Target: TIGR01244 family phosphatase from Alloalcanivorax, possibly one domain of it: MSDVTHLTPDLAVSPQLRPEDMAGLARAGFRVVINNRPDGESEDQPDHRTMEEAARAAGLAYHYQPVVASEIDDDDARRFAELIRQQPGPVLAFCRTGNRCGKLWERARTLNP

Starting nanobody (VHH), with both chains numbered sequentially: QVQLVESVGGLVQPGDSLRLSCAASGPTFDSYSFAWFRQVPGKEREFVSHILDDGMRFYADSVEGRFTISRDSAKRTVYLQMNTLAPEDTAAYYCAAFDITKGPYLDPSRAASWGQGTLVTVSS

Predicted starting complex, target first:
Amino acid sequence: MSDVTHLTPDLAVSPQLRPEDMAGLARAGFRVVINNRPDGESEDQPDHRTMEEAARAAGLAYHYQPVVASEIDDDDARRFAELIRQQPGPVLAFCRTGNRCGKLWERARTLNP
Amino acid sequence: QVQLVESVGGLVQPGDSLRLSCAASGPTFDSYSFAWFRQVPGKEREFVSHILDDGMRFYADSVEGRFTISRDSAKRTVYLQMNTLAPEDTAAYYCAAFDITKGPYLDPSRAASWGQGTLVTVSS
């Protein structure tokens, strides 16, 4: 079971989720899932479409915005922050460990505090 | 109506560990998720950690990696293991129960029940 870290009241980050985790997120009050992990990073990784189906079945909105940690730039961070700002409620973002999601957010904060 | 009682806190030194427990009595332990909040006088209660009925765990960024929440249905108890304590962790700690059909769990006004709180002091 993955551990989720809240960066703000409206944004949490997580390591890789499983499709069956989506129901628990909906019960916790999340409205949106963002997947920052490119497909194919590990053999046992559910692909983004599998994750999308699971999220929507649980009543969550889903967005696929893959990033590679060494290649995160200002445009990636701006897109991430803008997507979060547009959502109707709490957002959970995930990648392999949650670190990329955190880096996106921290960079976005420095660009537009 | 679930009733919650926290263990006695304590006075510890920086770097120490402390384990808090929260005993739940009343109906249906498994009908609730549980959270820990903390409060420094003059500030609003701050979210620390939440554990759902299925075991999914949530942490504030400030405690991630140092604190671990767990629950034991047989003992009807929720725990908070606090490692690597720092003066900034000094606060009154409260456990709270939330109806598993309702979110968000970060809003203290949505708690079904609260413990009376227990003081943890980390010397500076």
């Amino acid at each position: 079971m993955s551990d989720v870290t809240h960066l703000t009241p409206d944004l949490a980050v997580s390591p890789q989720l499983r499709p069956e985790d989506m129901a628990g997120l909906a019960r916790a009050g999340f409205r949106v899932v963002i997947n920052n992990r490119p497909d194919g990073e590990s053999e046992d990784q559910p692909d983004h479409r599998t994750m999308e189906e699971a999220a929507r079945a649980a009543g969550l909105a889903y967005h696929y915005q893959p990033v590679v940690a060494s290649e995160i730039d200002d445009d990636d961070a701006r897109r991430f922050a803008e997507l979060i700002r547009q959502q109707p409620g709490p957002v959970l973002a995930f990648c392999r460990t949650g670190n990329r999601c955190g880096k996106l957010w921290e960079r976005a904060r420095t660009l537009n505090p | 109506q679930v009733q919650l009682v926290e263990s006695v806190g304590g006075l510890v030194q920086p770097g120490d560990s402390l384990r808090l427990s929260c005993a739940a009595s009343g109906p249906t332990f498994d009908s609730y998720s549980f959270a820990w909040f903390r409060q420094v006088p003059g500030k609003e209660r701050e979210f620390v950690s939440h554990i759902l009925d299925d075991g999914m765990r949530f942490y504030a960024d400030s405690v991630e990696g140092r604190f671990t929440i767990s629950r034991d249905s047989a003992k009807r108890t929720v725990y908070l293991q606090m490692n690597t304590l720092a003066p900034e962790d000094t606060a009154a700690y409260y456990c709270a129960a939330f109806d598993i059909t309702k979110g968000p769990y970060l809003d203290p006004s949505r708690a079904a029940s609260w413990g009376q709180g227990t003081l943890v002091t980390v010397s500076s």

All structures here are computed, and each reported effect is a model's prediction about the interface, not a measurement.

## Design 1: D53K

Binder D53, in CDR2, forms a salt bridge with target R27. Here D53K sharply lowers predicted binding, and the parent sequence stays. The model finds no reliable pose, probably because lysine puts a positive charge beside the arginine.

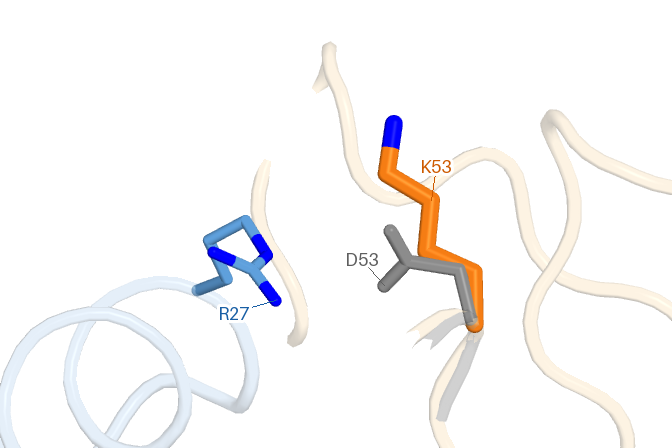
D53K overlaid on the parent's pose near target R27, with the old side chain gray, the new one orange and target residues blue. Dashes in these pictures mark polar contacts in a single prediction; the text counts only contacts that most of the models share.

## Design 2: D54T

Neighboring binder D54 also forms a salt bridge with target R27. D54T is predicted to bind more tightly and becomes the parent sequence. Threonine only grazes target M1 and R27. In CDR3, binder Y105 trades target H6 for R27, and L106 trades target P9 for F30. The contacts do not clearly explain the gain, though one acid beside R27 may be enough.

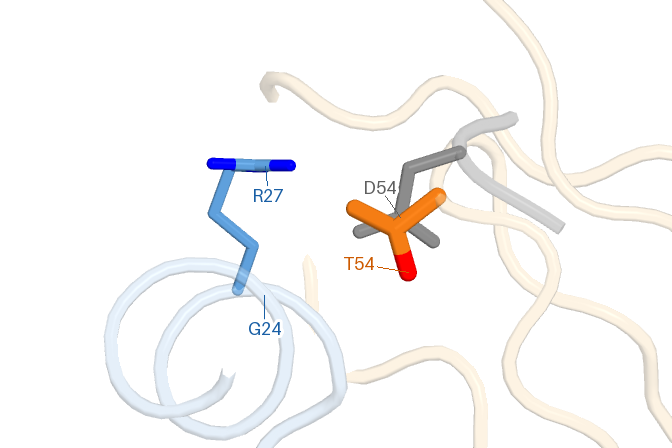
D54T with target G24 and R27.

## Design 3: Y105I

Binder Y105 rests against target R27 and A28, with a backbone hydrogen bond to A28. Y105I reduces expected binding, so tyrosine stays. Isoleucine keeps only the packing on A28, and binder L106 leaves target F30. A shorter, branched side chain probably cannot cover the same surface as the ring.

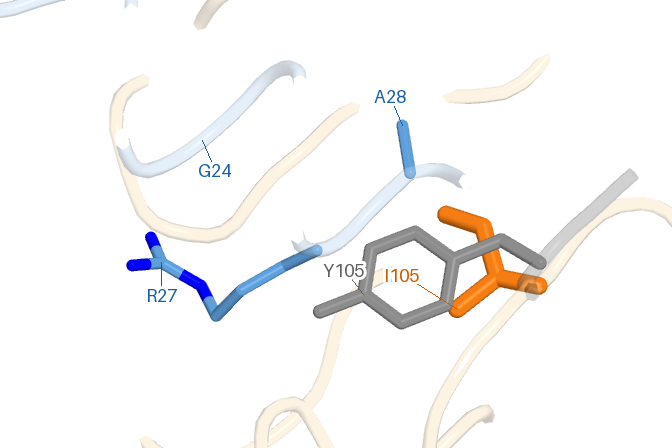
Y105I with target G24, R27 and A28.

## Design 4: P104W

Binder P104, in CDR3, just brushes target R27, A28 and G29. Modelling P104W suggests better binding, and it joins the parent sequence. Tryptophan lies against target H6, A28, G29, F30 and P90. Binder Y105 moves from R27 to H6 and F30, regaining a hydrogen bond to H6. The broad indole likely covers a largely nonpolar patch that proline could not reach.

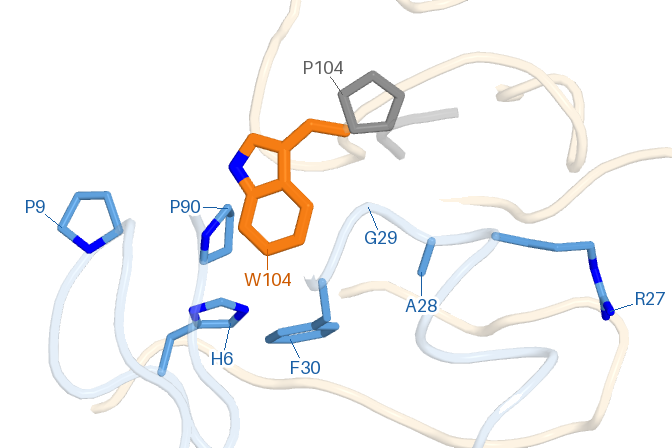
P104W with target H6, A28, G29, F30 and P90.

## Design 5: L106F

Binder L106, in CDR3, contacts target H6 and P9. Here L106F greatly lowers predicted binding and is not kept. Phenylalanine only skims target A28, while binder W104 loses target H6 and G29, and binder F58 loses L25. In this sequence, the larger ring seems to unsettle its neighbors.

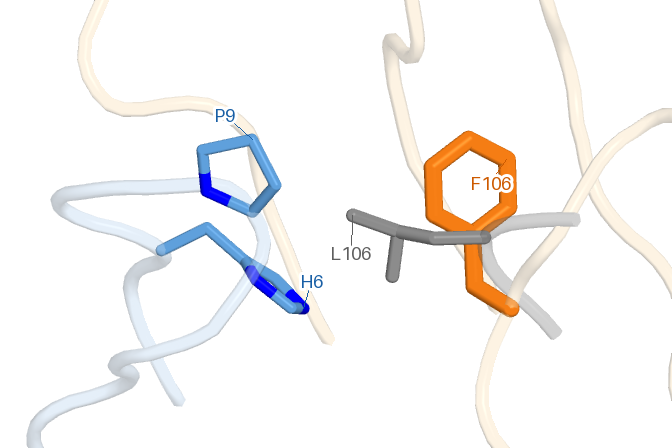
L106F with target H6 and P9.

## Design 6: Y105Q

Binder Y105 now hydrogen-bonds to target H6 and packs against H6, A28 and F30. Y105Q is predicted to bind far more loosely than the parent sequence and is dropped. No dependable pose emerges. Glutamine can form hydrogen bonds, but presumably cannot replace the flat aromatic surface.

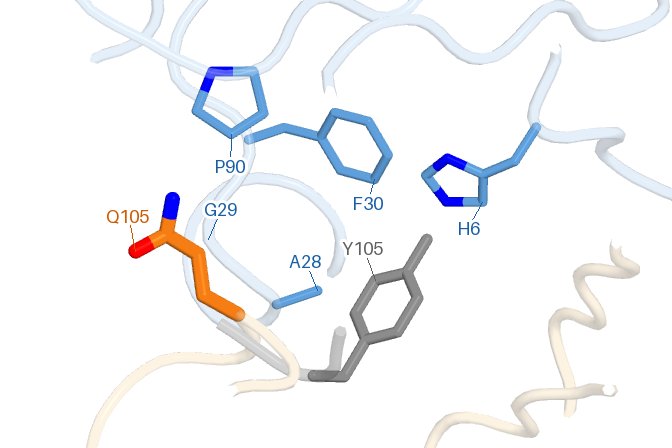
Y105Q overlaid on the parent's pose near target H6, A28 and F30.

## Design 7: Y105G

This mutation removes the same binder side chain from target H6, A28 and F30 altogether. Y105G cuts expected binding heavily, and the parent sequence stands. The model cannot place the binder with confidence. Glycine likely leaves a gap and makes the loop more flexible.

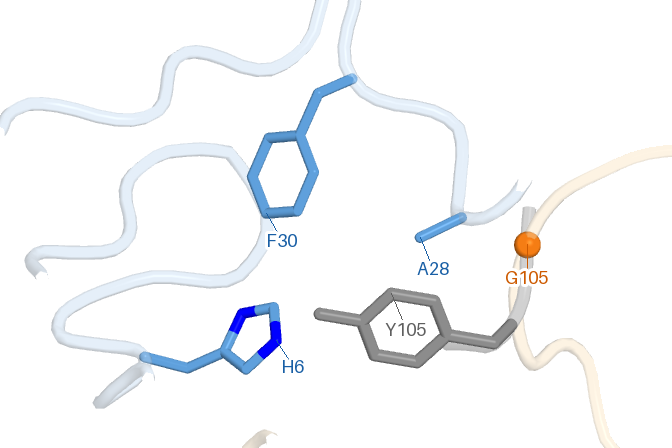
Y105G with target H6, A28 and F30.

## Design 8: L52M

Binder L52, in CDR2, sits against A28 on a target helix. Modelling L52M suggests much poorer binding, so leucine stays. With no reliable pose, the cause is uncertain, but the longer, more flexible methionine may fit poorly against the helix.

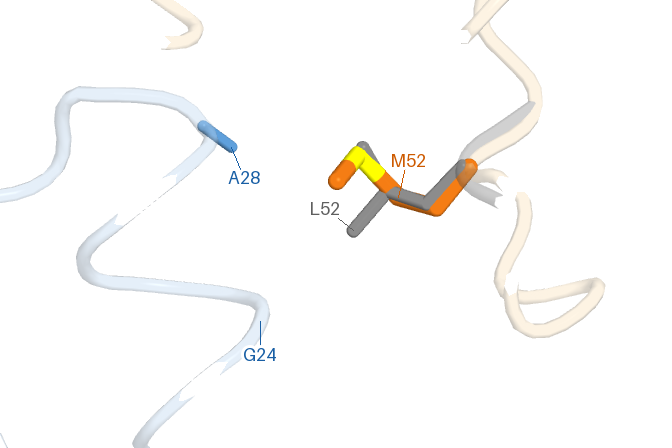
L52M overlaid on the parent's pose near target G24 and A28.

## Design 9: S31K, D99S, I100P, L106F

Binder S31 (CDR1) and D99 (CDR3) have no stable target contact, I100 grazes target R27, and L106 touches target H6 and P9. Here the four mutations together raise predicted binding, and all enter the parent sequence.

K31 and S99 still make no stable contact. P100 packs against target R27, and binder T101 gains both packing and a backbone hydrogen bond there. F106 now keeps H6 and P9, unlike in design 5, so its fit appears to depend on the surrounding sequence. Proline may help shape the loop, but no single mutation can be credited.

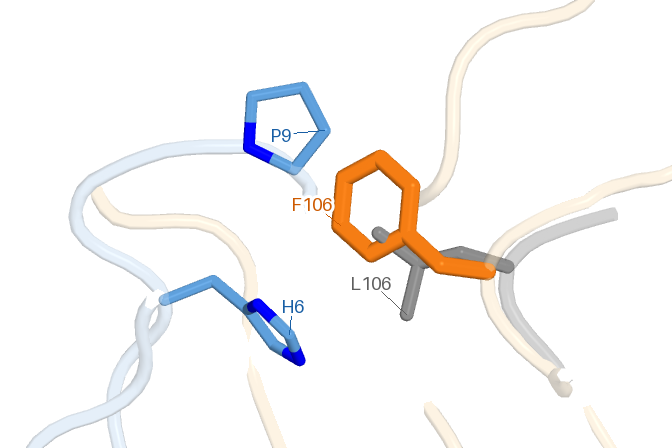
L106F with target H6 and P9.

## Design 10: L52I, Y59R, G103N, Y105W

Binder L52 touches target A28, and G103 brushes A28 and G29. Y59, in CDR2, contacts target D3 and makes backbone hydrogen bonds with V4 and H6, while Y105 holds target H6, A28 and F30. The combination is predicted to bind much more loosely, and none of it is kept.

I52 and W105 preserve their contacts, N103 packs on A28, and R59 adds a salt bridge to D3 and a hydrogen bond to target T5. However, binder P100 loses its packing on target R27, T101 loses its backbone bond there, and framework E64 leaves T5. These losses may outweigh the gains, though the responsible mutation is unclear.

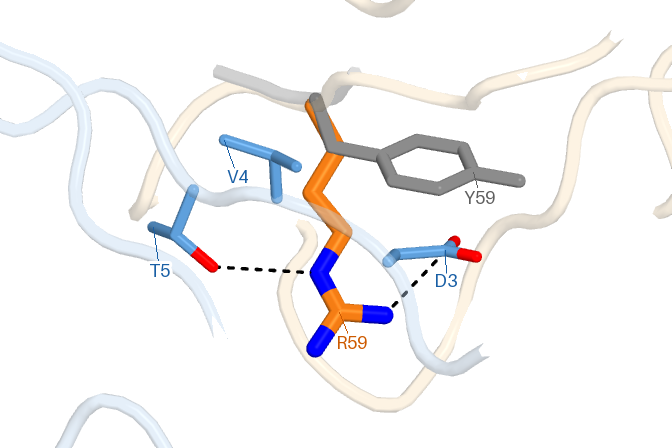
Y59R with target D3, V4 and T5.

## Design 11: L52Y

Binder L52 still rests on target A28. L52Y strongly reduces expected binding and is discarded. As with methionine, the pose is unresolved, which suggests little room for a longer side chain against the helix.

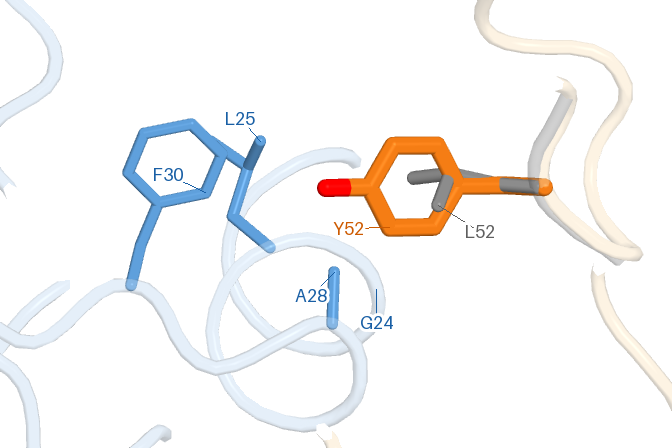
L52Y overlaid on the parent's pose near target G24, L25, A28 and F30.

## Design 12: T101Y

Binder T101, in CDR3, packs against target R27 and shares a backbone hydrogen bond with it. Modelling T101Y suggests better binding, making this the new parent sequence. Tyrosine keeps both contacts and reaches target A26. Binder W104 gains a hydrogen bond to the backbone of target P9, and Y105 gains a backbone bond with A28. Binder L52 and W104 lose A28, and framework D61 loses its backbone bond with target H6. The ring probably covers more of the helix and helps seat CDR3.

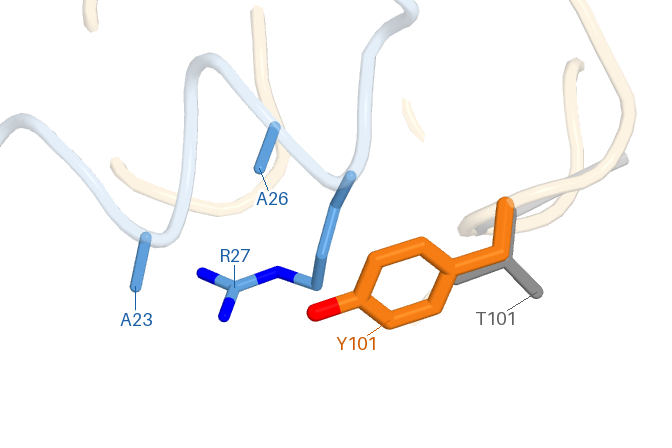
T101Y with target A23, A26 and R27.

## Design 13: L52Y, M56K, P100W, W104N

Binder L52 now touches target G24, M56 in CDR2 touches V4 and D21, and P100 touches R27. Binder W104 spans target H6, G29, F30 and P90 and hydrogen-bonds to P9 and D10. Here the set lowers predicted binding drastically, leaving the parent sequence unchanged. There is no trustworthy pose. L52Y was already unfavorable alone and asparagine gives up the indole's surface, but their shares cannot be separated.

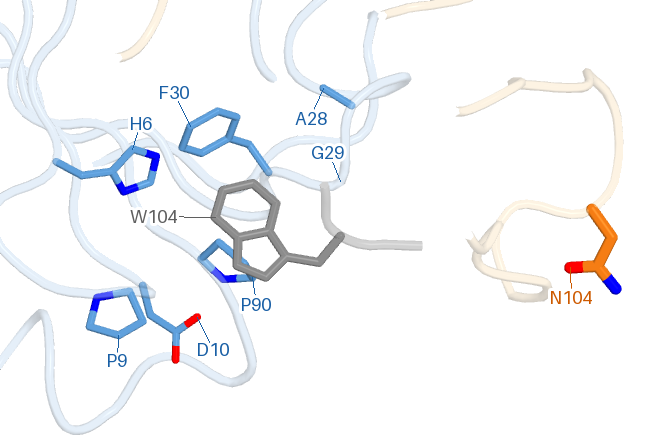
W104N overlaid on the parent's pose near target H6, P9, D10, G29, F30 and P90.

## Design 14: M56Q, Y59R, G103F, Y105I

Binder M56 contacts target V4 and D21, Y59 runs along D3, V4 and H6, G103 skims A28 and G29, and Y105 engages H6, A28 and F30. This design is predicted to be far looser than the parent sequence and is set aside.

Q56 exchanges its packing for a hydrogen bond to the backbone of target S2. R59 again forms a salt bridge with D3, F103 makes only glancing contact, and I105 retains only A28. Binder Y101 also loses target A26 and its backbone bond with R27. Lost packing is a plausible cause, consistent with design 3.

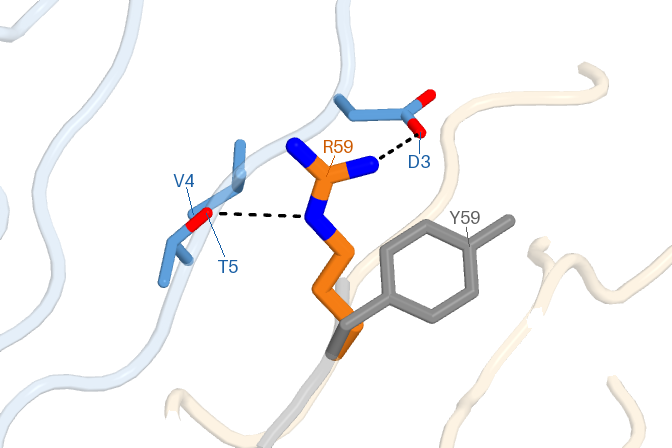
Y59R with target D3, V4 and T5.

## Design 15: Y105T

Binder Y105 packs against target H6, A28 and F30, with hydrogen bonds to H6 and the A28 backbone. Y105T reduces expected binding, so tyrosine remains. Threonine adds a hydrogen bond to the A28 backbone but reaches neither H6 nor F30. Binder W104 and F106 also lose their contacts with target P9. One extra polar contact apparently cannot make up for the ring.

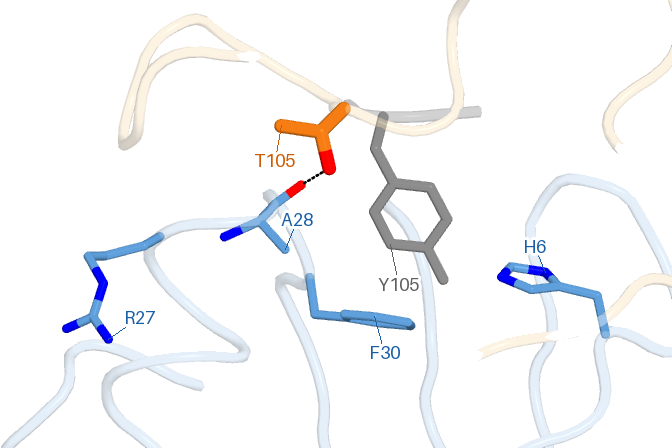
Y105T with target H6, R27, A28 and F30.

## Design 16: T54W, F58A, Y59L, Y101E

Binder T54 grazes target G24 and R27, and F58, in CDR2, packs against V4, H6 and F30. Binder Y59 lies along target D3, V4 and H6, and Y101 covers A26 and R27. Modelling these mutations suggests much poorer binding, and none is carried forward. The model settles on no pose. Removing three contacting aromatic rings is a likely cause, though added bulk at 54 could contribute.

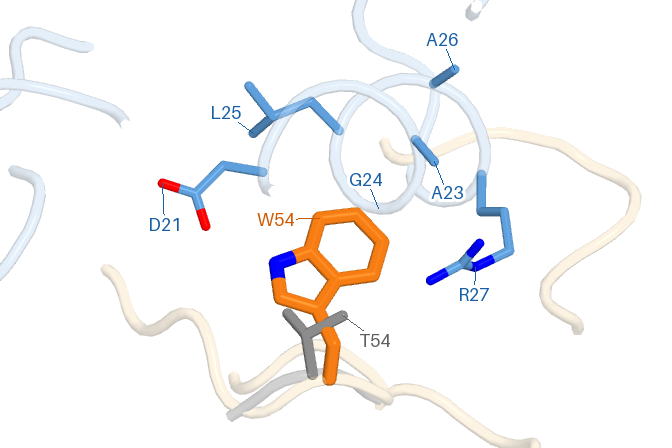
T54W overlaid on the parent's pose near target A23, G24 and R27.

## Design 17: F106Y

Binder F106 lies against target H6 and P9. Here F106Y keeps predicted binding about steady, and the parent sequence retains phenylalanine. Tyrosine makes the same contacts, so the ring seems to do the work, with little added by the hydroxyl.

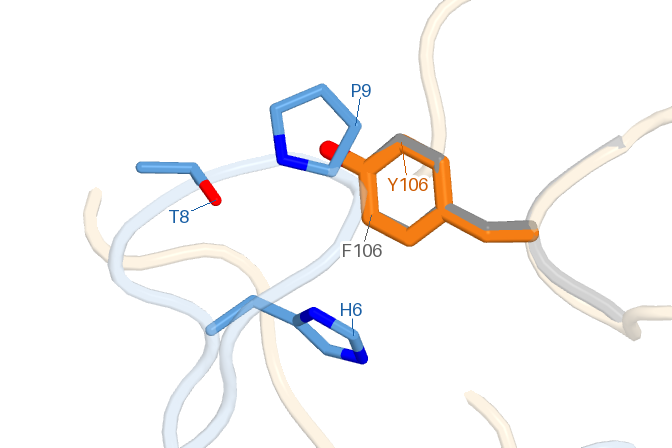
F106Y with target H6, T8 and P9.

## Design 18: T54D, P100I, Y101T, W104F

The first three mutations restore starting residues. Binder T54 brushes target G24 and R27, P100 contacts R27, and Y101 holds A26 and R27. Binder W104 covers target H6, G29, F30 and P90 and hydrogen-bonds to P9 and D10. The design is predicted to bind far more loosely and is not kept.

D54 does not recover its salt bridge, I100 only grazes R27, and T101 has no stable contact. F104 keeps just G29 and P90, being smaller than tryptophan and lacking its hydrogen-bond donor. The loss probably reflects weaker CDR3 contacts at both sites.

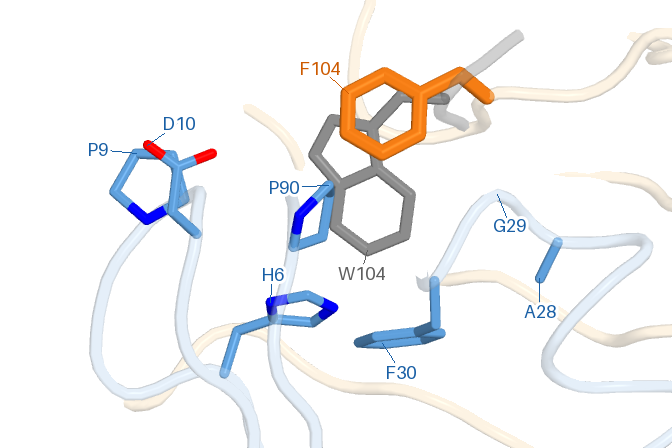
W104F with target H6, P9, D10, G29, F30 and P90.

## What the predictions favor

The best overall is design 12, carrying S31K, D54T, D99S, I100P, T101Y, P104W and L106F. It has a confidently modelled interface and is predicted to bind far better than the start.

Final sequence: QVQLVESVGGLVQPGDSLRLSCAASGPTFDKYSFAWFRQVPGKEREFVSHILDTGMRFYADSVEGRFTISRDSAKRTVYLQMNTLAPEDTAAYYCAAFSPYKGWYFDPSRAASWGQGTLVTVSS

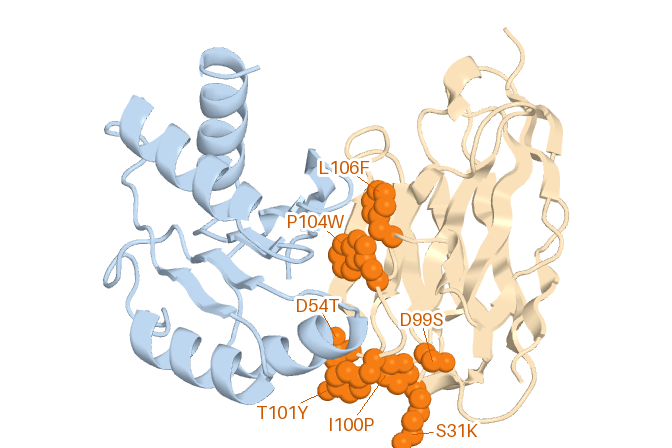
The final complex, with the target pale blue, the binder pale orange and side chains that differ from the start as orange spheres.

Around target H6, P9, F30 and P90, the predictions favor an aromatic cluster on the binder: tryptophan at 104, tyrosine at 105, and phenylalanine or tyrosine at 106. The ring at 106 is tolerated alongside the other design 9 mutations, but not when introduced without them.

Along the target helix, they favor an acid at binder 53 for R27, threonine over a second acid at 54, tyrosine at 101 and leucine at 52. Proline at 100 also contacts R27, though it is never tested alone. At the target's N-terminal strand, binder R57 and Y59 supply backbone hydrogen bonds, R57 pairs with target D3, and M56 and F58 provide nonpolar packing. These roles rest mainly on the modelled contacts.

The predictions argue against a positive charge at binder 53, longer side chains at 52 and nonaromatic residues at 105. They also disfavor the designs that gain a salt bridge or hydrogen bond while losing CDR3 packing.